# Mutating a minibinder against a Streblomastix strix SH3 domain-containing protein

The target is an SH3 domain-containing protein from Streblomastix strix, or possibly one domain of it.

Target sequence: MQTLVELFEVISDYPGKIDDEQYIPVKQGDVDRLIKRDLVYYTVEKGGRKGKVPNGKLKKYEGNKSLSQSQTIS

Starting minibinder: SNEIEEEIIETAKQLGEEADPSPENLVETVAQTPAGEAEQLIQQLRQELADVNSPKVAQLITRFRNLVIKRKKLQQ

Backbone model:
């Protein structure tokens, strides 16, 4: 289990770059896991695919319900 | 009064409108960058935006660099 998991939601489509597969296509509404922050691009992972997306097309994902774990101990 | 800081913030906002970087991330990163590393930061910005073929973006990057350097001089 990773100790630092930050999720970002894509707020507008990004098609990637034709000449550079380091940049991946994403669609509005996708929720991606943050791998690395850079000045203009974040490197994110979606479904095992990793690549760069402009960070202005991302917003921090505040809804953790889809990934939240309820573990009842009492 | 921090007129240079306000100009840095405004330039970052304009870059975000033209090229989709987060203005908040740009401003925060510049504020945390030591003066001796400012040129490296600007080189990274140019490299990351190199495929945005826009004269306006190029002008904004140059303006951003000049403001960061000017702030460095005033901090001495």
């Amino acid at each position: 289990m990773q100790t630092l998991v930050e999720l970002f939601e894509v707020i507008s489509d990004y098609p990637g770059k034709i000449d550079d597969e380091q940049y991946i296509p994403v669609k509005q509404g996708d929720v991606d896991r943050l791998i690395k922050r850079d000045l203009v691009y974040y490197t994110v992972e979606k479904g095992g695919r990793k690549g760069k997306v402009p960070n202005g097309k991302l917003k921090k994902y505040e809804g953790n319900k889809s990934l939240s774990q309820s573990q009842t101990i009492s | 009064s921090n007129e240079i800081e306000e100009e840095i913030i405004e330039t970052a906002k304009q870059l975000g409108e033209e090229a989709d970087p987060s203005p908040e991330n740009l401003v925060e990163t510049v504020a945390q960058t030591p003066a001796g590393e400012a040129e490296q930061l600007i080189q990274q910005l140019r490299q990351e935006l190199a495929d945005v073929n826009s004269p306006k973006v190029a002008q904004l990057i140059t303006r951003f660099r000049n403001l960061v350097i000017k702030r460095k001089k005033l901090q001495q």

Every structure and outcome described here comes from computational prediction, and none has been measured.

## Mutant 1: Glu48Ile

Glu48Ile, in the binder's third helix, comes out behind the starting design in the prediction. Glu48 lies against the target stretch from Asp38 to Tyr41 and hydrogen-bonds to the backbone of Leu39, Val40 and Tyr41. An isoleucine side chain cannot make such bonds, which may be why the mutant has no reliable placement on the target. The starting design remains the parent, the best design so far and the one that receives the next mutation.

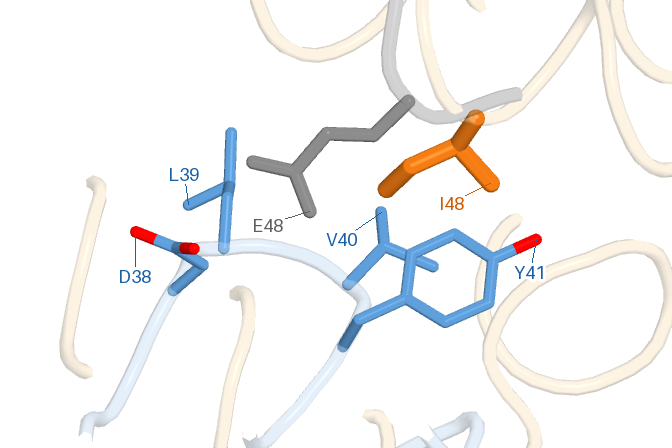
Glu48Ile laid onto the parent's pose, with the old side chain in gray, the new one in orange and target Asp38, Leu39, Val40 and Tyr41 in blue. These views use one predicted model apiece and draw its polar contacts as dashes; some don't hold up in repeat predictions, and the text doesn't count them.

## Mutant 2: Glu48Arg

Glu48Arg is predicted to be harmful. The binder's glutamate sits close to the like charge of target Asp38, so a positive residue might seem a better match, yet the mutant finds no convincing pose. The likely reason is that glutamate can accept hydrogen bonds from backbone NH groups, whereas the arginine side chain is a donor.

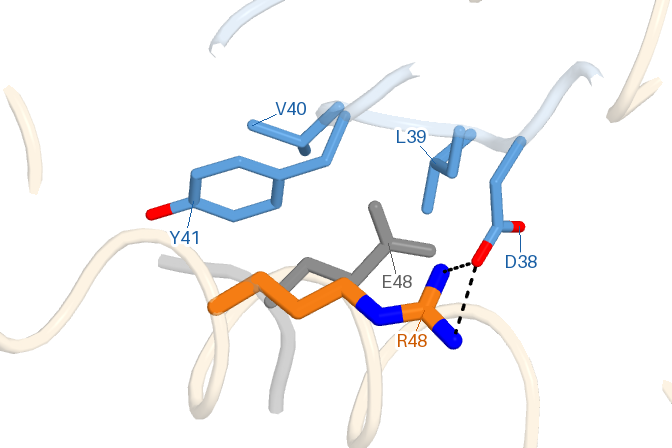
Glu48Arg beside target Asp38, Leu39, Val40 and Tyr41.

## Mutant 3: Thr29Phe

With Thr29Phe in the binder's second helix, the modelled interaction gets stronger. Threonine touches only target Leu39, while the larger ring covers Asp38 as well. Binder Glu48 gives up its packing against target Leu39 and its bonds to the Leu39 and Tyr41 backbone, but the broader contact at position 29 apparently outweighs this. The mutant becomes the parent.

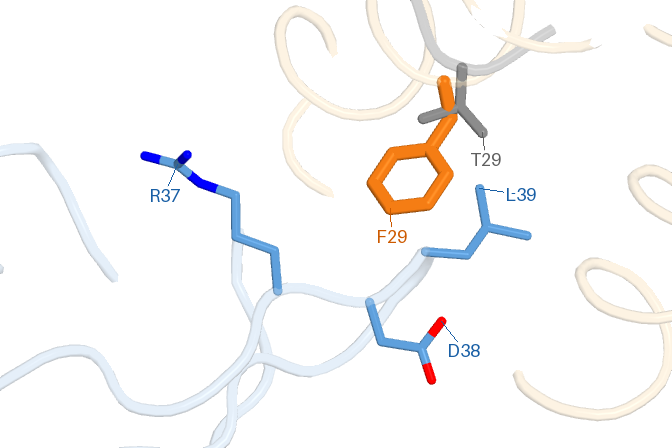
Thr29Phe with target Arg37, Asp38 and Leu39.

## Mutant 4: Leu45Phe

Leu45Phe comes out far behind the parent in the prediction. Leu45, in the third helix, is one of several binder side chains gathered around target Leu39. With phenylalanine there, the complex cannot be modelled with confidence. The ring is also hydrophobic, so its size or shape is the more probable problem.

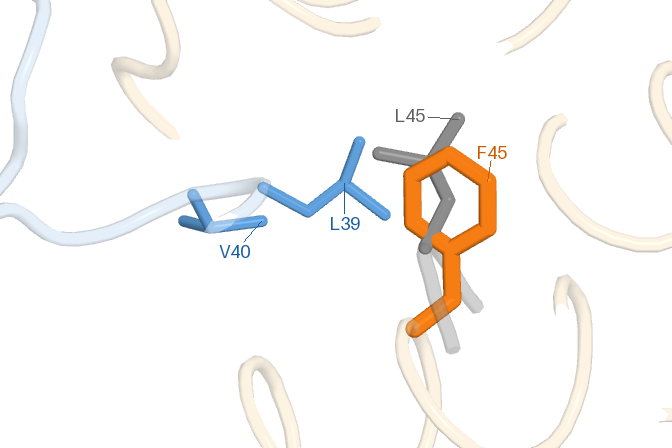
Leu45Phe near target Leu39 and Val40.

## Mutant 5: Glu48Arg

Glu48Arg, now in a binder carrying Phe29, is predicted to be very harmful. In this parent Glu48 has a reduced role, resting on target Val40 and bonding to its backbone, still near the negative charge of target Asp38. Even so, arginine again leaves the pose uncertain, which suggests that the remaining backbone bond matters more than relief of the repulsion.

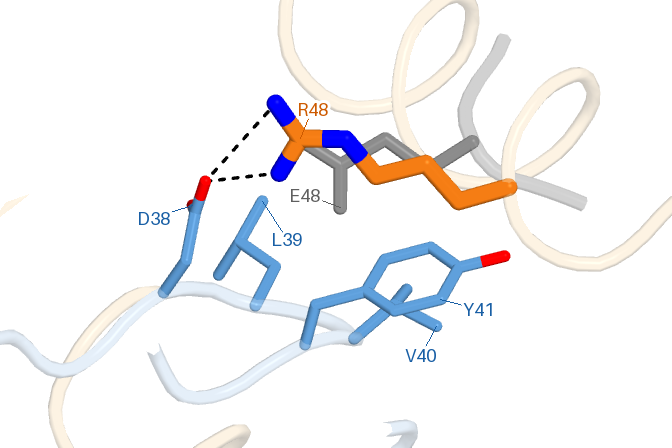
Glu48Arg and the target stretch from Asp38 to Tyr41.

## Mutant 6: Phe29Tyr + Leu45Val + Asp51Tyr

The modelled interaction gets much weaker with Phe29Tyr + Leu45Val + Asp51Tyr. The first mutation adds a hydroxyl to the ring lying on target Asp38 and Leu39, and the second shortens a side chain that meets Leu39. The third removes the charge that lets a binder loop form a salt bridge with target Lys17. No dependable pose remains, and the blame cannot be assigned to any one of them.

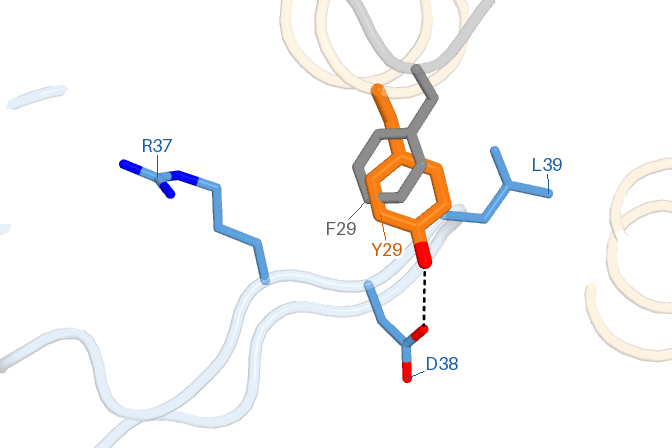
Phe29Tyr next to target Arg37, Asp38 and Leu39.

## Mutant 7: Asn25Asp

Asn25Asp, in the binder's second helix, falls far behind in the prediction. Asn25 hydrogen-bonds to the backbone of target Asp38 and Leu39, and both bonds to and leans on target Tyr42. Aspartate has nearly the same shape, but the mutant does not dock convincingly. It lacks the amide's hydrogen-bond donor and brings a negative charge near target Asp38, and either could account for the loss.

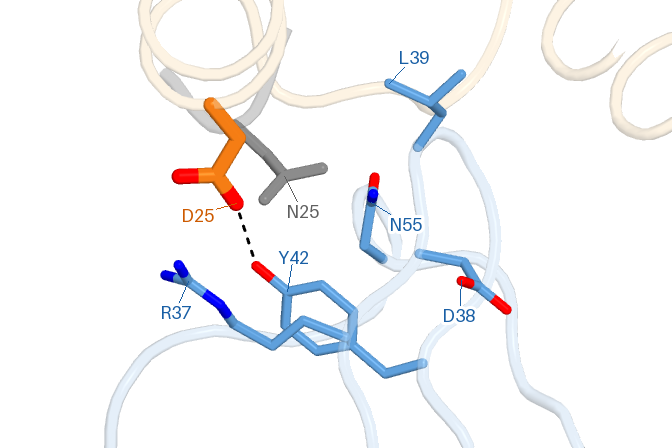
Asn25Asp among target Arg37, Asp38, Leu39, Tyr42 and Asn55.

## Mutant 8: Glu48Leu

Glu48Leu makes the modelled interaction much weaker. Leucine could in principle keep the nonpolar contact with target Val40 while removing the charge near target Asp38. It cannot replace the hydrogen bond to the Val40 backbone, however, and no trustworthy pose emerges. As with isoleucine, hydrophobic bulk seems a poor substitute here.

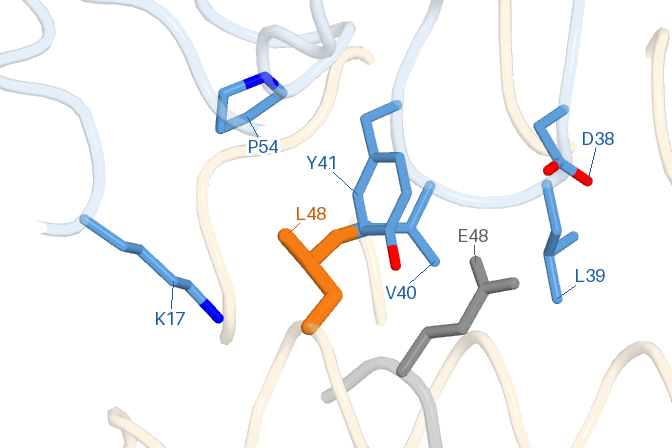
Glu48Leu with target Lys17, Asp38 to Tyr41, and Pro54.

## Mutant 9: Phe29Lys + Asn53Lys + Lys73Arg

Together, Phe29Lys + Asn53Lys + Lys73Arg are predicted to be harmful. Lys29 still reaches target Leu39 but loses the ring's contact with Asp38. Binder Gln44 also loses a hydrogen bond to that aspartate, although binder Glu48 regains its bond to the target's Tyr41 backbone. Binder positions 53, in a loop, and 73, in the fourth helix, make no consistent target contact before or after. Suspicion falls on position 29, but this mutant does not isolate it.

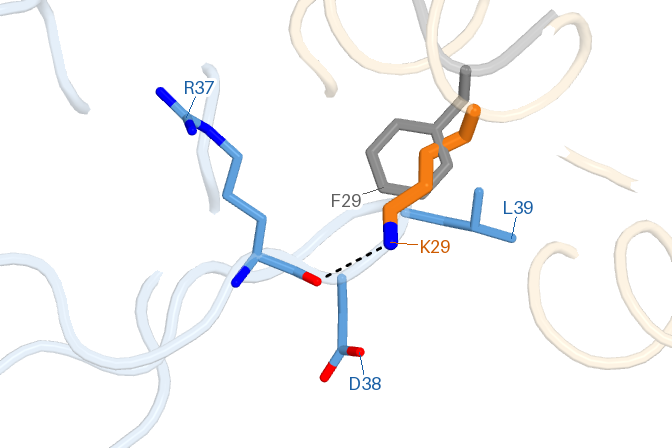
Phe29Lys alongside target Arg37, Asp38 and Leu39.

## Mutant 10: Asp20Val

Asp20Val, in the loop after the binder's first helix, comes out behind in the prediction. Aspartate lies against target Lys57 and forms a salt bridge with it. Valine loses both contacts and touches target Pro54 instead, while the main-chain hydrogen bond to target Gly56 survives. The nonpolar contact appears to be worth less than the charge pair.

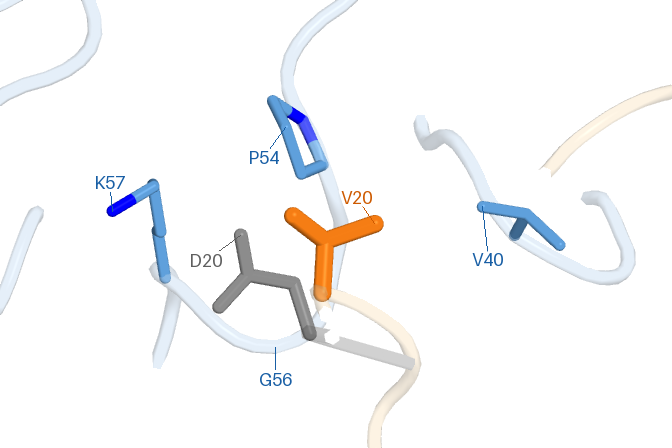
Asp20Val with target Val40, Pro54, Gly56 and Lys57.

## Mutant 11: Leu26Val

Leu26Val, in the binder's second helix, weakens the modelled interaction. Both side chains touch target Leu39. Elsewhere, binder Glu28 gains contact with target Arg37 and binder Glu48 bonds to the target's Tyr41 backbone, while binder Asp20 stops packing against target Lys57. These mixed shifts do not clearly explain the result, though the shorter valine may fit Leu39 less snugly.

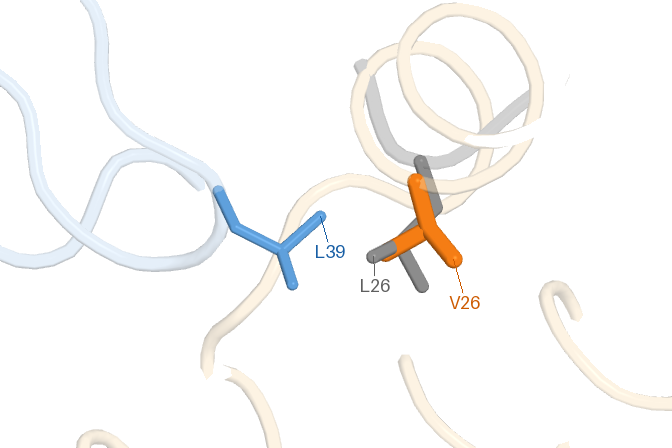
Leu26Val beside target Leu39.

## Mutant 12: Phe29Lys

On its own, Phe29Lys comes out behind the parent in the prediction. Lysine again keeps target Leu39 and loses Asp38, forming no salt bridge with it despite the opposite charge. Binder Glu48 gains packing against Leu39, but binder Gln44 loses its bond to target Asp38 and binder Asp20 its packing against target Lys57. This mutation is therefore enough for a setback like that of mutant 9, probably because a flexible chain covers the patch less well than a ring.

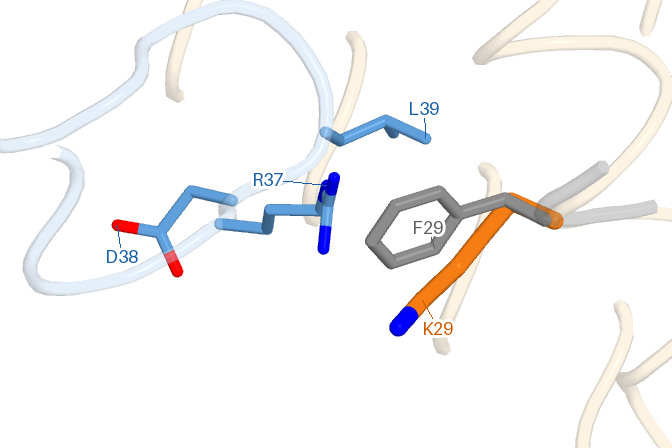
The single mutation Phe29Lys with target Arg37, Asp38 and Leu39.

## Mutant 13: Pro21Ala

Pro21Ala is predicted to be very helpful. In the parent, this binder loop proline only grazes target Asn55 and Gly56, whereas alanine settles against target Val40. Binder Glu48 also recovers its packing against target Leu39 and its bonds to the Leu39 and Tyr41 backbone, though binder Gln44 loses its bond to target Asp38. Removing the rigid proline ring may let the loop and the third helix seat better together. This mutant, carrying Ala21 and Phe29, is the new parent.

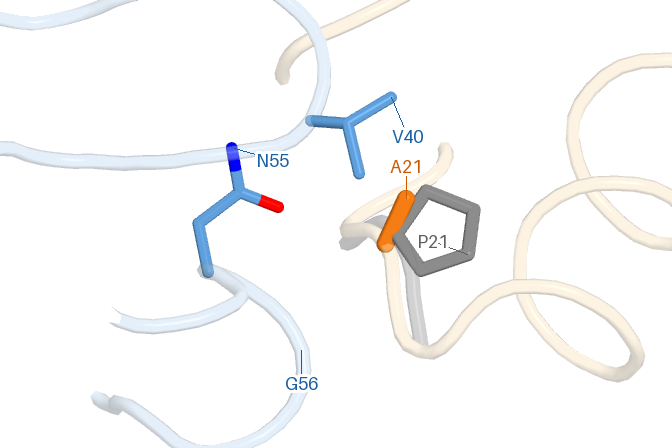
Pro21Ala near target Val40, Asn55 and Gly56.

## Mutant 14: Glu48Ala

The modelled interaction gets weaker with Glu48Ala. In this parent the glutamate lies along target Leu39, Val40 and Tyr41 and bonds to their backbone. Alanine merely brushes Val40 and Tyr41, and binder Gln44 loses contact with target Leu39. A pose persists this time, but the result again points to the value of the carboxylate's hydrogen bonds.

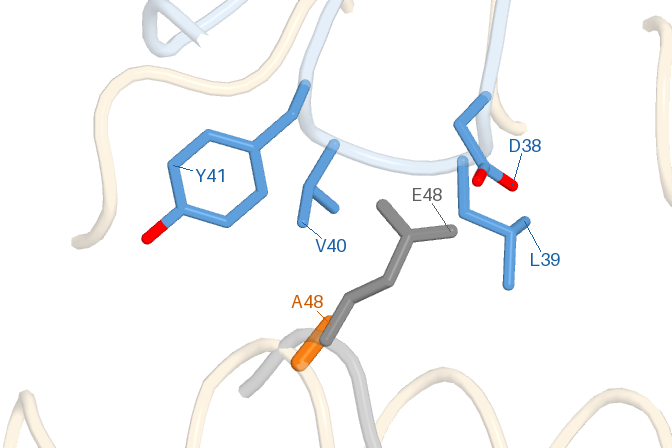
Glu48Ala with target Asp38, Leu39, Val40 and Tyr41.

## Mutant 15: Ala21Ile

Ala21Ile comes out behind in the prediction. Isoleucine touches target Val40 just as alanine does, but other contacts slip: binder Leu26 leaves target Leu39, binder Phe29 loses a contact it has in the parent with target Arg37, and binder Glu48 loses its bond to the Leu39 backbone. Binder Gln44 regains its bond to target Asp38. The bulkier, branched residue plausibly nudges the binder out of its closest fit.

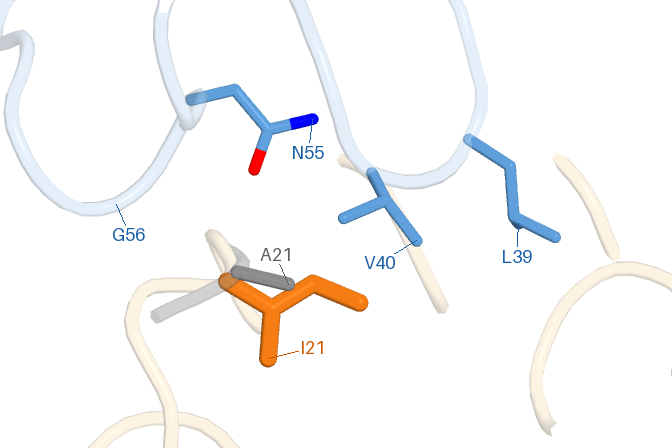
Ala21Ile among target Leu39, Val40, Asn55 and Gly56.

## Mutant 16: Leu49Val

Leu49Val, in the binder's third helix, is predicted to be harmless, finishing about level with the parent. Valine keeps leucine's contact with target Val40, so a somewhat smaller hydrophobic side chain seems sufficient. With no clear gain, the parent keeps Leu49.

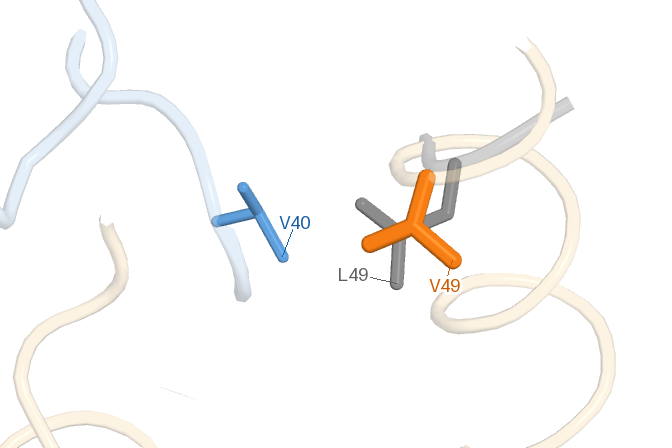
Leu49Val next to target Val40.

## Mutant 17: Leu49Lys

Leu49Lys leaves the modelled interaction far weaker. It puts a charged residue where leucine meets target Val40, and the binder no longer has a well-defined position on the target. Since valine is tolerated, the likely cost is that of placing a charge against a nonpolar surface.

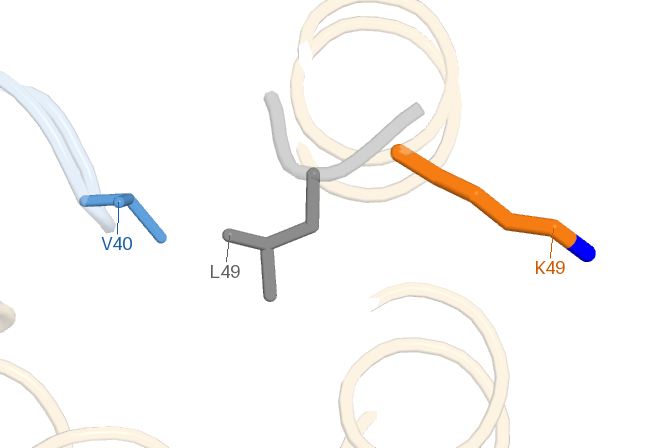
Leu49Lys next to target Val40.

## Mutant 18: Asp20Met + Phe29Lys + Glu48Tyr

Asp20Met + Phe29Lys + Glu48Tyr comes out far behind in the prediction. The binder loses the charge that pairs with target Lys57, the ring that covers target Arg37 to Leu39, and the carboxylate that holds the target backbone from Leu39 to Tyr41. No credible pose results. Single mutations at each of these positions have fared poorly, but their shares here cannot be separated.

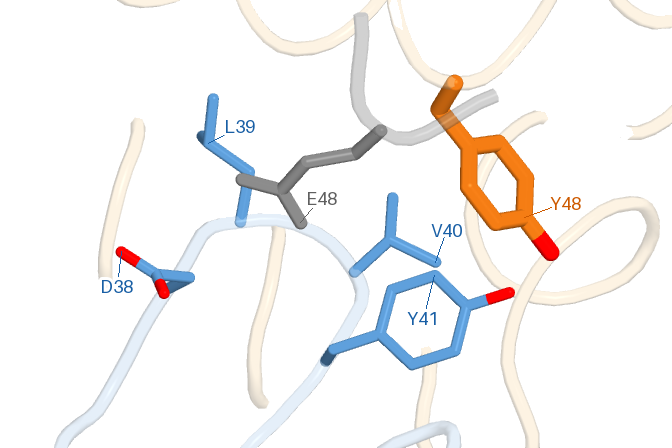
Glu48Tyr laid onto the parent's pose, with target Asp38, Leu39, Val40 and Tyr41.

## Mutant 19: Ala19Val + Arg71Leu + Gln75Leu

Ala19Val + Arg71Leu + Gln75Leu is predicted to be helpful. Ala19, at the end of the binder's first helix, hardly reaches target Val40, while valine packs against it. Positions 71 and 75, in the binder's fourth helix, have no lasting target contact in either form, and binder Glu48 loses its packing against target Tyr41. Better coverage of Val40 is a plausible source of the gain, but no mutant tests Ala19Val alone. All three mutations are kept.

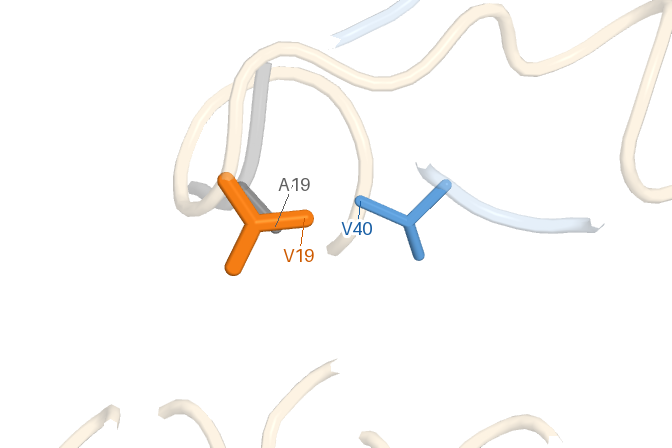
Ala19Val beside target Val40.

## The resulting design

The best design overall is mutant 19, which carries Ala19Val + Pro21Ala + Thr29Phe + Arg71Leu + Gln75Leu. It comes out far ahead of the starting design in the prediction, and its interface is modelled with confidence.

Final sequence: SNEIEEEIIETAKQLGEEVDASPENLVEFVAQTPAGEAEQLIQQLRQELADVNSPKVAQLITRFRNLVIKLKKLLQ

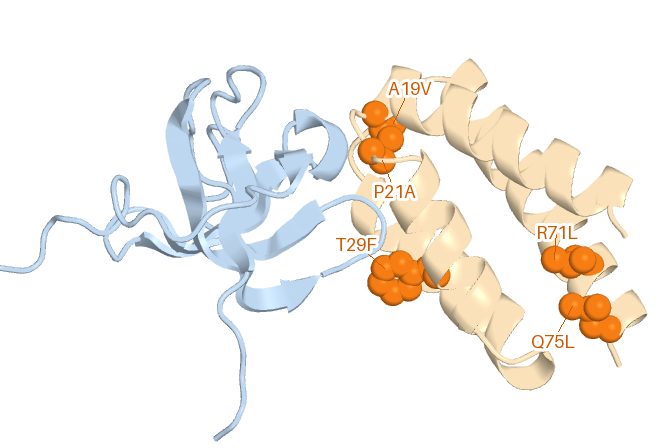
The whole final complex, with the target in pale blue, the binder in pale orange and the side chains that differ from the start as orange spheres.

## What this target wants from a binder

The predictions favor a binder that surrounds target Leu39 and Val40 with well-fitted nonpolar side chains. Around Leu39 lie binder Leu26, Phe29, Leu41, Gln44 and Leu45. Phenylalanine is preferred to threonine or lysine at 29, and leucine to valine at 26 and to phenylalanine at 45. Around Val40, the models prefer a small alanine at binder position 21 and accept leucine or valine at 49. Binder Val19 adds contact there, though its benefit is seen only in combination.

The favored polar contacts grip the target's backbone from Asp38 to Tyr41, through an amide at binder position 25 and a glutamate at 48. Every replacement tried for Glu48 is predicted to be harmful, despite its closeness to target Asp38. Binder Asp20 supplies a favored negative charge opposite target Lys57. The final model also pairs binder Glu28 with target Arg37 and binder Asp51 with target Lys17, although neither is tested alone.

On the binder, the predictions argue against giving up the hydrogen-bonding groups at 25 and 48, placing lysine at 29 or 49, and crowding positions 21 or 45 with bulkier side chains.